# Side chains at a nanobody's interface with a helix-turn-helix protein

A tryptophan, with its broad double ring, projects from a helix near the start of our target, a helix-turn-helix domain-containing protein from Pseudomonadota. The binder facing it is a nanobody. All structures here are computed, and so are the effects on binding, which no experiment has tested.

Target sequence: MQQSHLKQHEWIKSQLRQMGSSLAEIARELDLTPTTVTIVSQGQRRSQRIESAISSKLGVPAATLWPDKYC

Starting nanobody: QVQLQESGGGLVQAGGSLRLSCAASGSTSSISYMGWYRQAPGKEREFVAGIQWDGSTKYADSVKGRFTISRDNAKNTVYLQMNSLKPEDTAVYYCAVRQYRYSGGRFYLPENSLYWGQGTQVTVSS

Predicted starting complex, target first:
């Protein structure tokens, strides 16, 4: 469980980097700290607002990243 | 699978313009992100510009103000208008798209969901 969240978190970071973006950029756009966005990306905390911002930036439905959360 | 065809590259003098096109064909459902990347000899591939389905855009700092990305969602085609070209813009330009899958009422994202074209050469002479 924790291992798959870490793999997804690293994948999210890598894909954002390829698209000229970052979790830090998303945090700035939302007026939040980078830590706040990172812990959601890591699966340690839930936030629909942050999860939607990440999936939107990646160009995918949130259900592709959090299938048990967005039914 | 999705297939990508770039066009519009060529040789141009510094200060000139080129317009690149990339058409997606084959399995084209669920394409939401489209982008342009470039690779000069001896360098790693770098992000140039990207555009989302809703039209929002992002540019590398080195091309802001000179390049414009756009898309035609009905044709699954992305364009890159390149103005005020400089010799340092010389590279192979690659189109890329992100595609996820929808099957059995569920969305799936393959690990390698970013698909790449074959590239088109842009050469800017002084």
């Amino acid at each position: 469980m924790q291992q798959s969240h870490l793999k997804q978190h690293e994948w999210i970071k890598s894909q954002l980097r390829q698209m000229g973006s970052s979790l830090a950029e998303i945090a700035r756009e939302l007026d939040l700290t980078p830590t706040t966005v990172t812990i959601v990306s890591q699966g340690q905390r839930r936030s629909q607002r942050i999860e939607s911002a990440i999936s939107s930036k990646l160009g995918v439905p949130a259900a592709t990243l959090w299938p048990d959360k967005y039914c | 699978q999705v297939q990508l065809q770039e066009s519009g590259g060529g040789l141009v003098q510094a200060g000139g313009s080129l317009r690149l096109s990339c058409a997606a064909s084959g399995s084209t459902s669920s394409i939401s992100y489209m982008g342009w990347y470039r690779q000069a000899p001896g360098k790693e591939r770098e992000f140039v510009a990207g555009i989302q389905w809703d039209g929002s855009t992002k540019y590398a700092d080195s091309v802001k103000g000179r390049f414009t990305i756009s898309r035609d969602n009905a044709k699954n085609t992305v364009y890159l208008q390149m103005n005020s070209l400089k010799p340092e813009d010389t590279a192979v330009y690659y189109c890329a798209v992100r595609q996820y899958r929808y099957s059995g009422g569920r969305f799936y994202l393959p690990e390698n969901s970013l698909y790449w074209g074959q590239g088109t050469q842009v050469t800017v002479s002084s």

Numbering runs sequentially along each chain rather than following an antibody scheme. Swaps are always in the binder, whose variable loops are CDR1, CDR2 and CDR3. Each mutant is made from the running best and replaces it only by outperforming it.

## Mutant 1

Q: Gln52 in CDR2 hydrogen-bonds to the backbone of target Lys57. Is glutamine 52 to histidine likely to make the binder stickier?

A: No, likely far less sticky. No reliable bound arrangement emerges. With these neighbors, the stiffer ring may be unable to reach glutamine's partner.

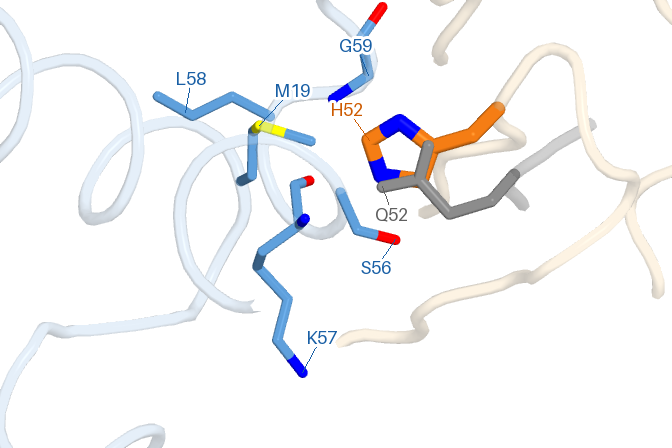
Glutamine 52 to histidine near target Ser56 and Lys57, with the old side chain gray, the new one orange and target residues blue. Throughout, dashed lines are the polar contacts of just the one model drawn; the text follows the consensus of the predictions, so the two can differ.

## Mutant 2

Q: Tyr33 in CDR1 rests on target Met19, and Tyr108 in CDR3 grazes target Thr64. Lys58 in CDR2 lies against target Gly20, hydrogen-bonds to its backbone and forms a salt bridge with target Glu25. Do tyrosine 33 to valine, lysine 58 to glycine and tyrosine 108 to arginine improve or worsen predicted binding?

A: They worsen it greatly, leaving the binder's placement uncertain. Valine may cover methionine poorly, and glycine offers no side chain, but the three effects cannot be separated.

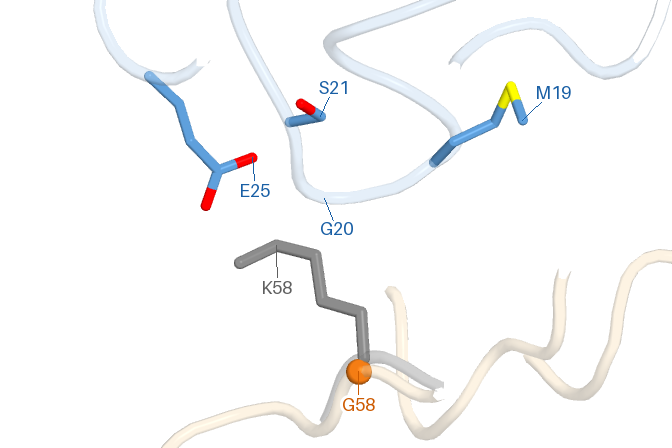
Lysine 58 to glycine, overlaid on the earlier pose, near target Gly20 and Glu25.

## Mutant 3

Q: Tyr100 in CDR3 leans on target Pro61. Is tyrosine 100 to leucine something I'd regret ordering, binding-wise?

A: Probably; predicted binding gets worse. Leu100 touches target Val60 instead, while binder Arg98 and Leu109 lose that valine and binder Ser32 loses its hydrogen bond to the target's Gly59 backbone. In this setting, the leucine seems to unsettle its neighbors.

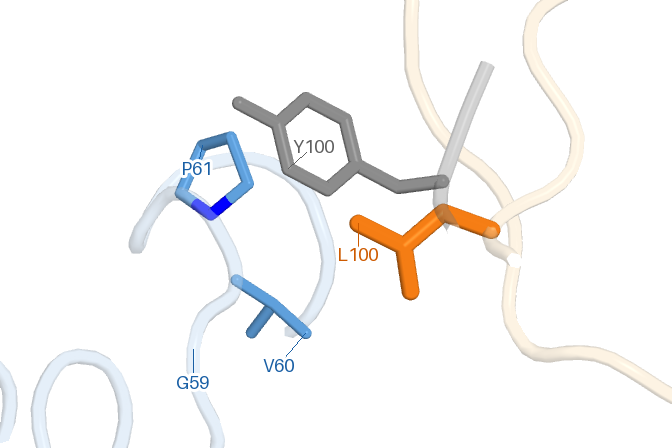
Tyrosine 100 to leucine beside target Val60 and Pro61.

## Mutant 4

Q: In CDR3, Arg98 hydrogen-bonds to the target's Gln15 and Leu58 backbone and touches its Val60. Leu109 nestles against target Trp11, Val60 and Thr64, and Leu114 brushes target Gln15 and Gln18. Is a mutant with arginine 98 to serine, leucine 109 to aspartate and leucine 114 to phenylalanine modeled as tighter or looser than the running best?

A: Much looser, with no dependable docking. Shortening the arginine and pressing a charge onto a greasy patch are both plausible causes.

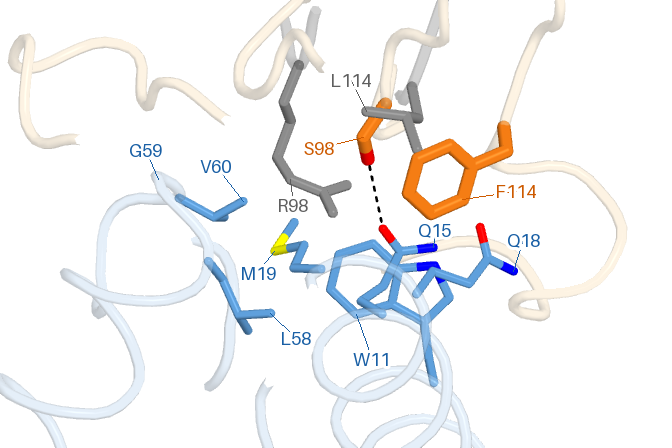
Arginine 98 to serine and leucine 114 to phenylalanine near target Gln15, Gln18 and Val60.

## Mutant 5

Q: Leu114 only skims target Gln15 and Gln18. Is leucine 114 to threonine likely to make the binder stickier?

A: No, likely much less sticky, and the modeled complex becomes doubtful. Such light contacts don't explain the loss; perhaps leucine supports the base of CDR3.

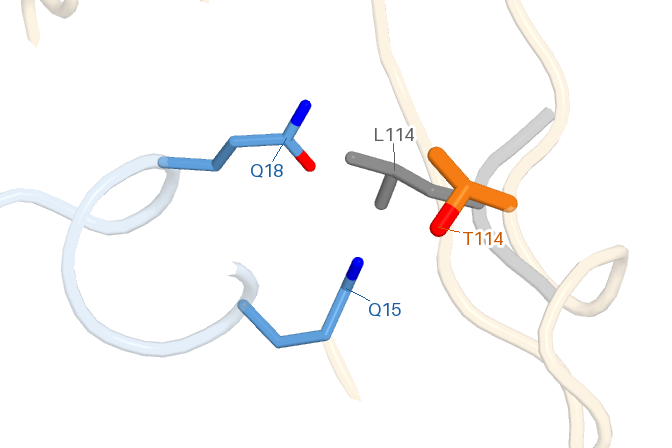
Leucine 114 to threonine, overlaid on the earlier pose, near target Gln15 and Gln18.

## Mutant 6

Q: Arg98 links target Gln15, Leu58 and Val60. Can you tell me whether arginine 98 to serine, alone, improves or worsens predicted binding?

A: It worsens it sharply, and no convincing fit remains. Serine is presumably too short to span the two hydrogen-bond partners. This swap could by itself account for mutant 4.

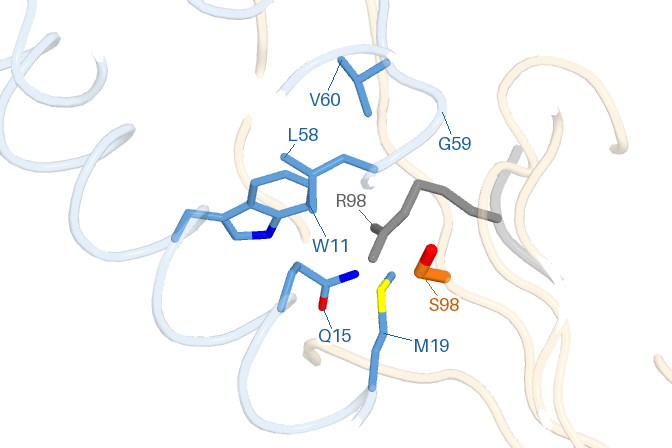
Arginine 98 to serine near target Gln15, Leu58 and Val60.

## Mutant 7

Q: Leu109 sits among target Trp11, Val60 and Thr64. Would I regret ordering leucine 109 to phenylalanine?

A: Probably; predicted binding falls steeply and the binder finds no clear seat. Both side chains are hydrophobic, so shape likely matters: a flat ring may not fit where a branched leucine does.

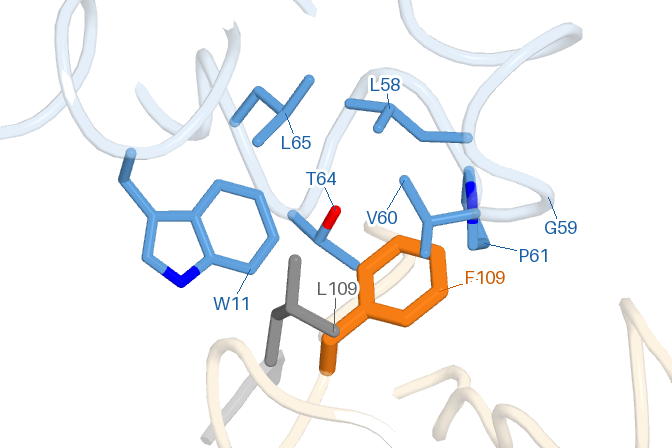
Leucine 109 to phenylalanine, overlaid on the earlier pose, near target Trp11, Val60 and Thr64.

## Mutant 8

Q: Thr28 in CDR1 and Arg101 in CDR3 make no lasting target contact, while Leu109 covers the patch beside target Trp11. Do threonine 28 to isoleucine, arginine 101 to serine and leucine 109 to proline give a tighter or looser predicted binder?

A: Far looser, with its orientation unresolved. Proline is the natural suspect, since it shortens a contacting side chain and constrains the backbone, but it is not tested alone.

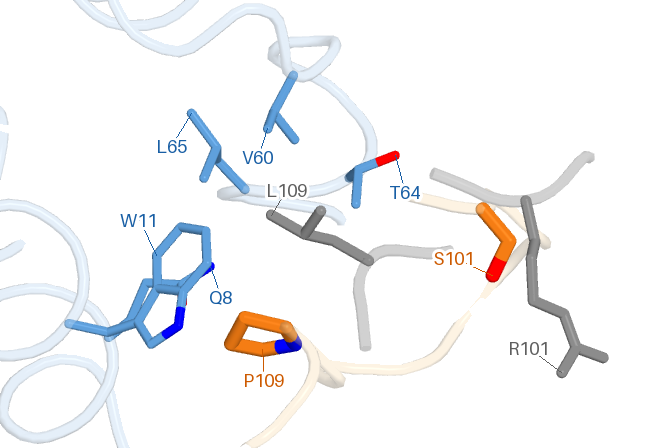
Leucine 109 to proline and arginine 101 to serine, with target Trp11, Val60 and Thr64.

## Mutant 9

Q: Binder Gln52 bonds to the target's Lys57 backbone, binder Lys58 engages target Gly20 and Glu25, and Tyr100 meets target Pro61. Are glutamine 52 to phenylalanine, lysine 58 to tyrosine and tyrosine 100 to phenylalanine likely to add stickiness?

A: No, the mutant is likely far less sticky, and its position cannot be pinned down. Two bulky aromatics may suit CDR2's polar contacts poorly, though no swap is isolated.

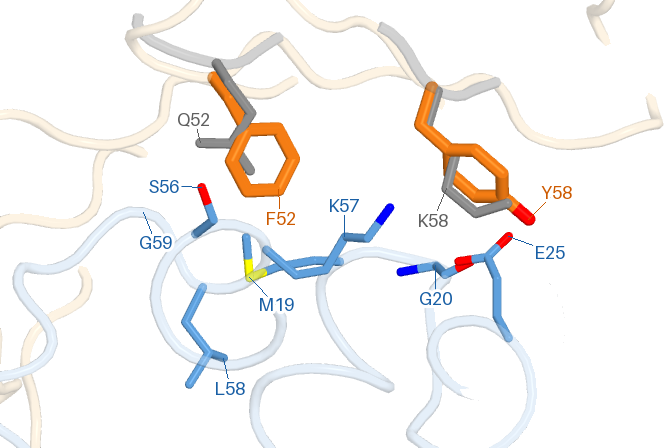
Glutamine 52 to phenylalanine and lysine 58 to tyrosine, overlaid on the earlier pose, near target Gly20, Glu25 and Lys57.

## Mutant 10

Q: Binder Lys58 reaches target Gly20 and Glu25, while Tyr100 and, faintly, Tyr108 touch target Pro61 and Thr64 respectively. Do lysine 58 to histidine, tyrosine 100 to aspartate and tyrosine 108 to serine improve or worsen modeled binding?

A: They worsen it severely, and no trustworthy complex forms. One possible contributor is aspartate, which would give up water to lie against a nonpolar proline.

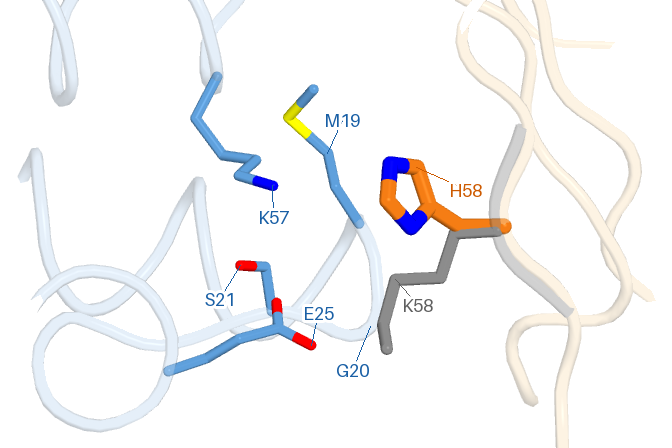
Lysine 58 to histidine, overlaid on the earlier pose, near target Gly20 and Glu25.

## Mutant 11

Q: In CDR3, Tyr100 covers target Pro61, Leu109 meets target Trp11, Val60 and Thr64, and Ser113 grazes that tryptophan. Would I regret ordering tyrosine 100 to arginine, leucine 109 to proline and serine 113 to alanine?

A: Probably; expected binding is much worse, without a settled pose. Two hydrophobic contacts are disturbed together, which may be the cause.

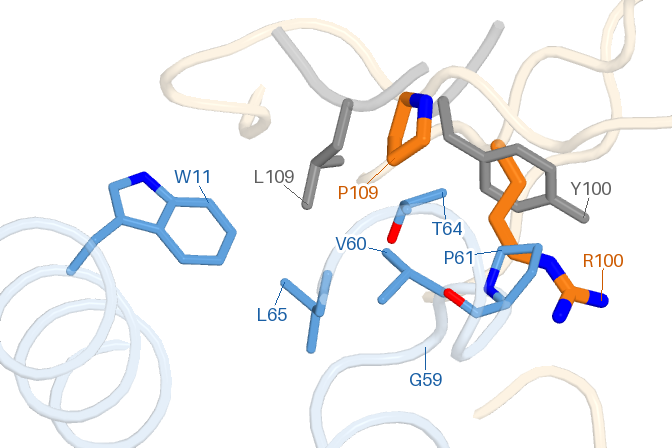
Leucine 109 to proline and tyrosine 100 to arginine, overlaid on the earlier pose, near target Trp11, Val60 and Pro61.

## Mutant 12

Q: Ser113 just reaches target Trp11. Relative to the running best, is serine 113 to isoleucine predicted to bind more tightly or more loosely?

A: Much more loosely, and the docking is unreliable. The faint original contact explains little, though a branched side chain might crowd this spot.

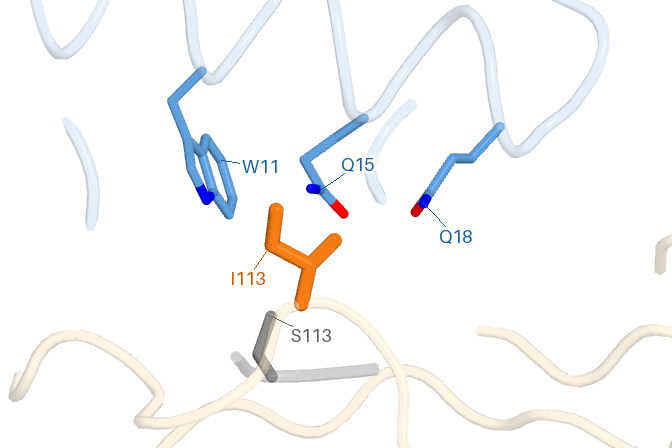
Serine 113 to isoleucine, overlaid on the earlier pose, near target Trp11 and Gln15.

## Mutant 13

Q: Pro110 in CDR3 has no persistent contact with the target. Is proline 110 to threonine likely to make the binder stickier?

A: No, likely less sticky, with the bound arrangement in doubt. Contacts offer no explanation, but proline's rigidity may position its neighbors, Leu109 and Glu111.

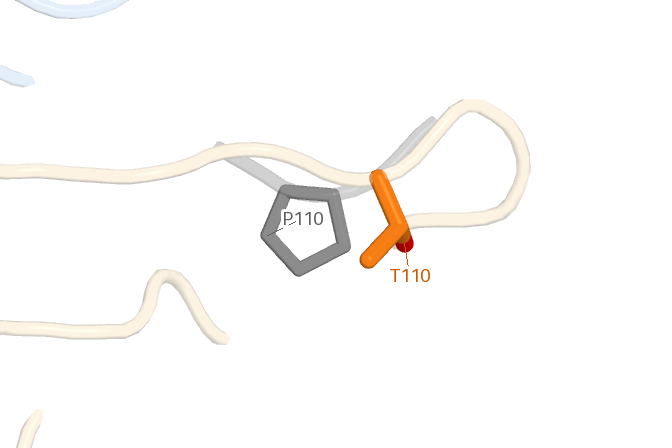
Proline 110 to threonine, with no target residue close enough to be drawn.

## Mutant 14

Q: In CDR3, Phe107 lies on target Pro61 and Thr64, the backbone of Glu111 hydrogen-bonds to target Trp11, and Ser113 skims the same ring. Do phenylalanine 107 to tryptophan, glutamate 111 to isoleucine and serine 113 to isoleucine improve or worsen predicted binding?

A: They worsen it greatly, yielding no credible fit. Ile113 does comparable predicted harm alone, so this says little about the other two.

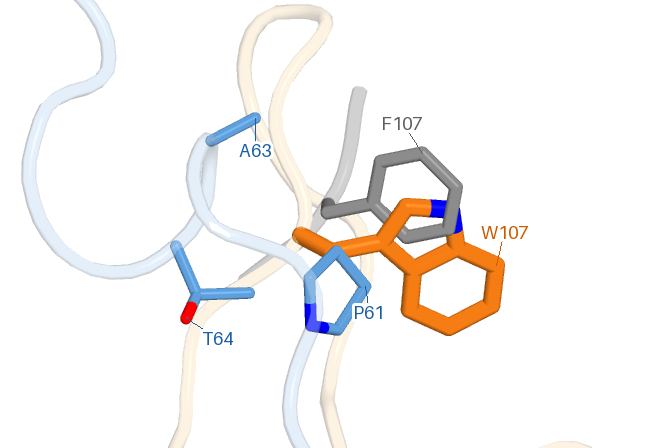
Phenylalanine 107 to tryptophan, overlaid on the earlier pose, near target Pro61 and Thr64.

## Mutant 15

Q: Ile31 in CDR1 makes no regular target contact, binder Lys58 holds target Gly20 and Glu25, and Tyr100 rests on target Pro61. Would I regret ordering isoleucine 31 to leucine, lysine 58 to asparagine and tyrosine 100 to leucine?

A: No, predicted binding improves greatly, and all three swaps enter the running best. Leu31 still has no steady partner, Asn58 hydrogen-bonds to target Ser56, and Leu100 spans target Pro61 and Thr64.

Elsewhere, the binder's Tyr33 gains packing on target Gly59 as Ser32 loses it. Binder Tyr37 shifts its packing from target Gln18 to Met19, which also gains binder Leu114 and loses Phe47. The nanobody seems to reseat itself. Leu100 alone is unfavorable in mutant 3, so its effect apparently depends on its companions, and no single swap earns the credit.

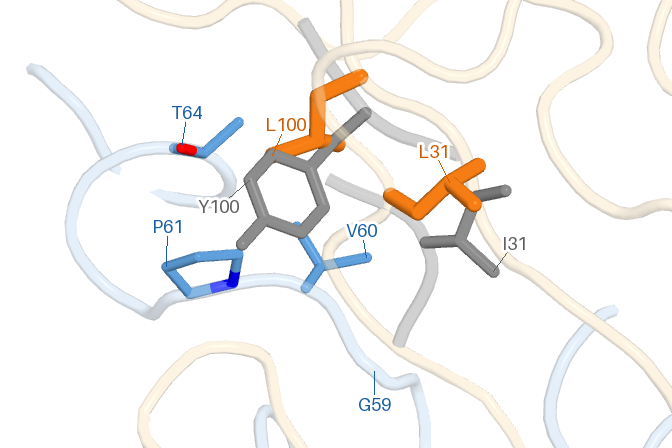
Tyrosine 100 to leucine and isoleucine 31 to leucine, with target Val60, Pro61 and Thr64.

## Mutant 16

Q: Ser32 in CDR1 bonds to the target's Gly59 backbone, Arg98 ties together target Gln15, Leu58 and Val60, and Phe107 now only brushes target Thr64. Do serine 32 to glutamate, arginine 98 to phenylalanine and phenylalanine 107 to threonine give a tighter or looser predicted binder?

A: Far looser, with no well-defined complex. Phenylalanine cannot supply arginine's hydrogen bonds, a likely cost, though the other swaps may contribute.

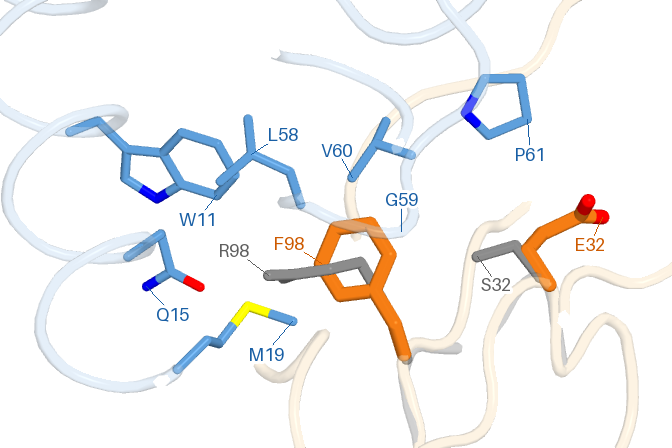
Arginine 98 to phenylalanine and serine 32 to glutamate, overlaid on the earlier pose, near target Gln15, Leu58 and Gly59.

## Mutant 17

Q: Arg98 still bonds to the target's Gln15 and Leu58 backbone and touches its Val60. Is arginine 98 to lysine likely to make the binder stickier?

A: No, likely much less sticky, and its placement turns uncertain. Positive charge is apparently not enough. Arginine's flat, forked tip can serve two partners across a gap that lysine's single amine may not bridge.

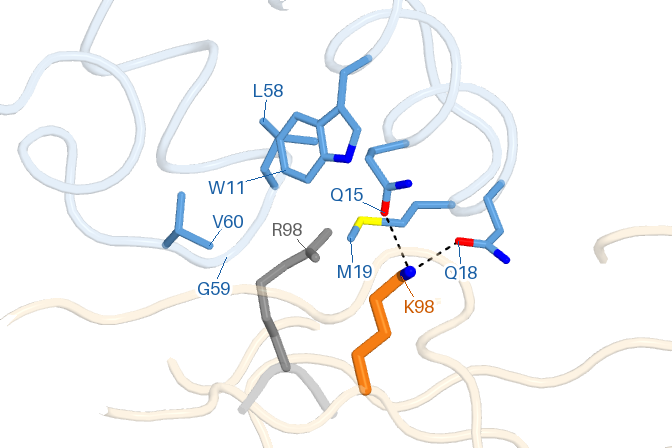
Arginine 98 to lysine near target Gln15, Leu58 and Val60.

## Mutant 18

Q: In the running best, Gln52 hydrogen-bonds to the backbone of target Ser56. Does glutamine 52 to histidine improve or worsen predicted binding here?

A: It improves it, and joins the running best. His52 both hydrogen-bonds to and packs against target Ser56, while binder Arg98 gains contact with target Gly59. The same swap fares badly in mutant 1; the intervening changes have probably brought the serine within the ring's reach.

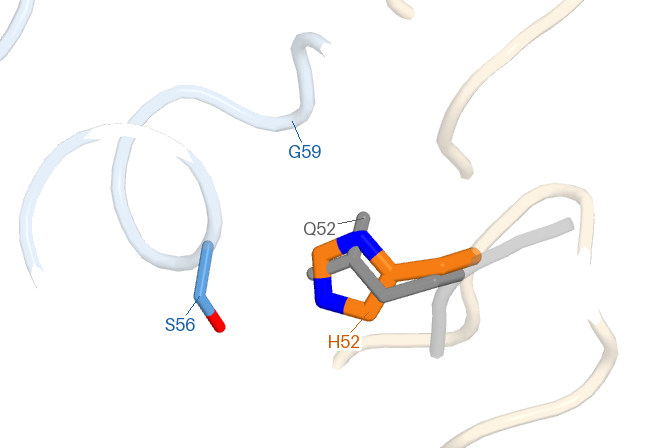
Glutamine 52 to histidine beside target Ser56 and Gly59.

## Mutant 19

Q: Thr28 lacks a steady partner, His52 presses on and bonds to target Ser56, and Phe107 grazes target Thr64. Would I regret ordering threonine 28 to isoleucine, histidine 52 to glutamine and phenylalanine 107 to tryptophan?

A: Probably; predicted binding gets worse. Ile28 finds no lasting contact, Gln52 bonds to the target's Ser56 backbone, and Trp107 settles on target Pro61. Binder Ser32 and Asn58 lose their hydrogen bonds, and Arg98 loses a contact with target Trp11. Giving up histidine likely explains part of the decline.

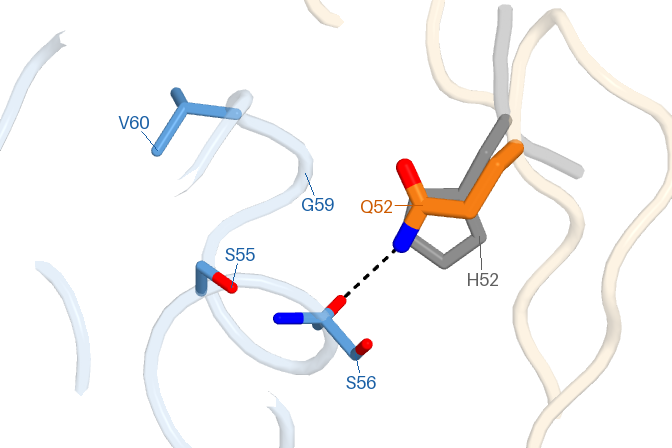
Histidine 52 to glutamine near target Ser56 and Gly59.

## What the target wants

The best design is mutant 18, predicted to bind far better than the start through a confidently modeled interface. It carries isoleucine 31 to leucine, glutamine 52 to histidine, lysine 58 to asparagine and tyrosine 100 to leucine.

Final nanobody: QVQLQESGGGLVQAGGSLRLSCAASGSTSSLSYMGWYRQAPGKEREFVAGIHWDGSTNYADSVKGRFTISRDNAKNTVYLQMNSLKPEDTAVYYCAVRQLRYSGGRFYLPENSLYWGQGTQVTVSS

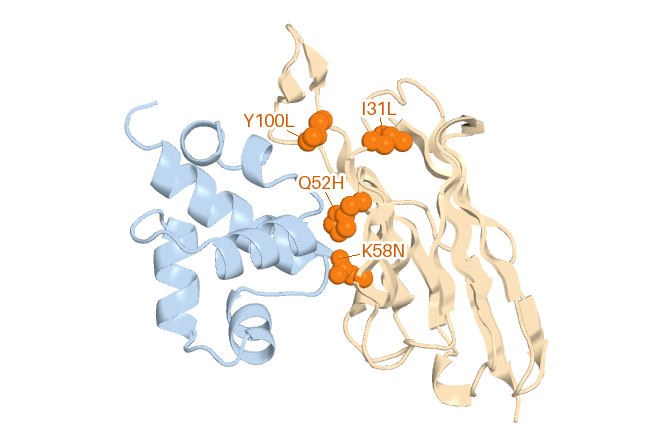
The whole final complex, with the target pale blue, the binder pale orange and side chains that differ from the start as orange spheres.

The predictions favor arginine at binder position 98, bonding to the target's Gln15 and Leu58 backbone while lying against its Trp11, Gly59 and Val60. Around it they favor fitted hydrophobic side chains: Leu109 on target Trp11 and Val60, Leu100 on target Pro61 and Thr64, and Tyr33, Tyr37, Leu114 and Trp116 around target Met19.

Hydrogen bonds complete the modeled interface. Binder His52 and Asn58 meet target Ser56, binder Ser32 and Arg45 reach the target's Gly59 and Gln18 backbones, and the binder's Glu111 backbone meets target Trp11. The original salt bridge to target Glu25 appears dispensable.

The predictions argue against serine or lysine at binder position 98, phenylalanine at 109, threonine at 110 or 114, and isoleucine at 113. They favor His52 and Leu100 only in company with the other retained swaps, since each lowers predicted binding when placed alone in the starting nanobody.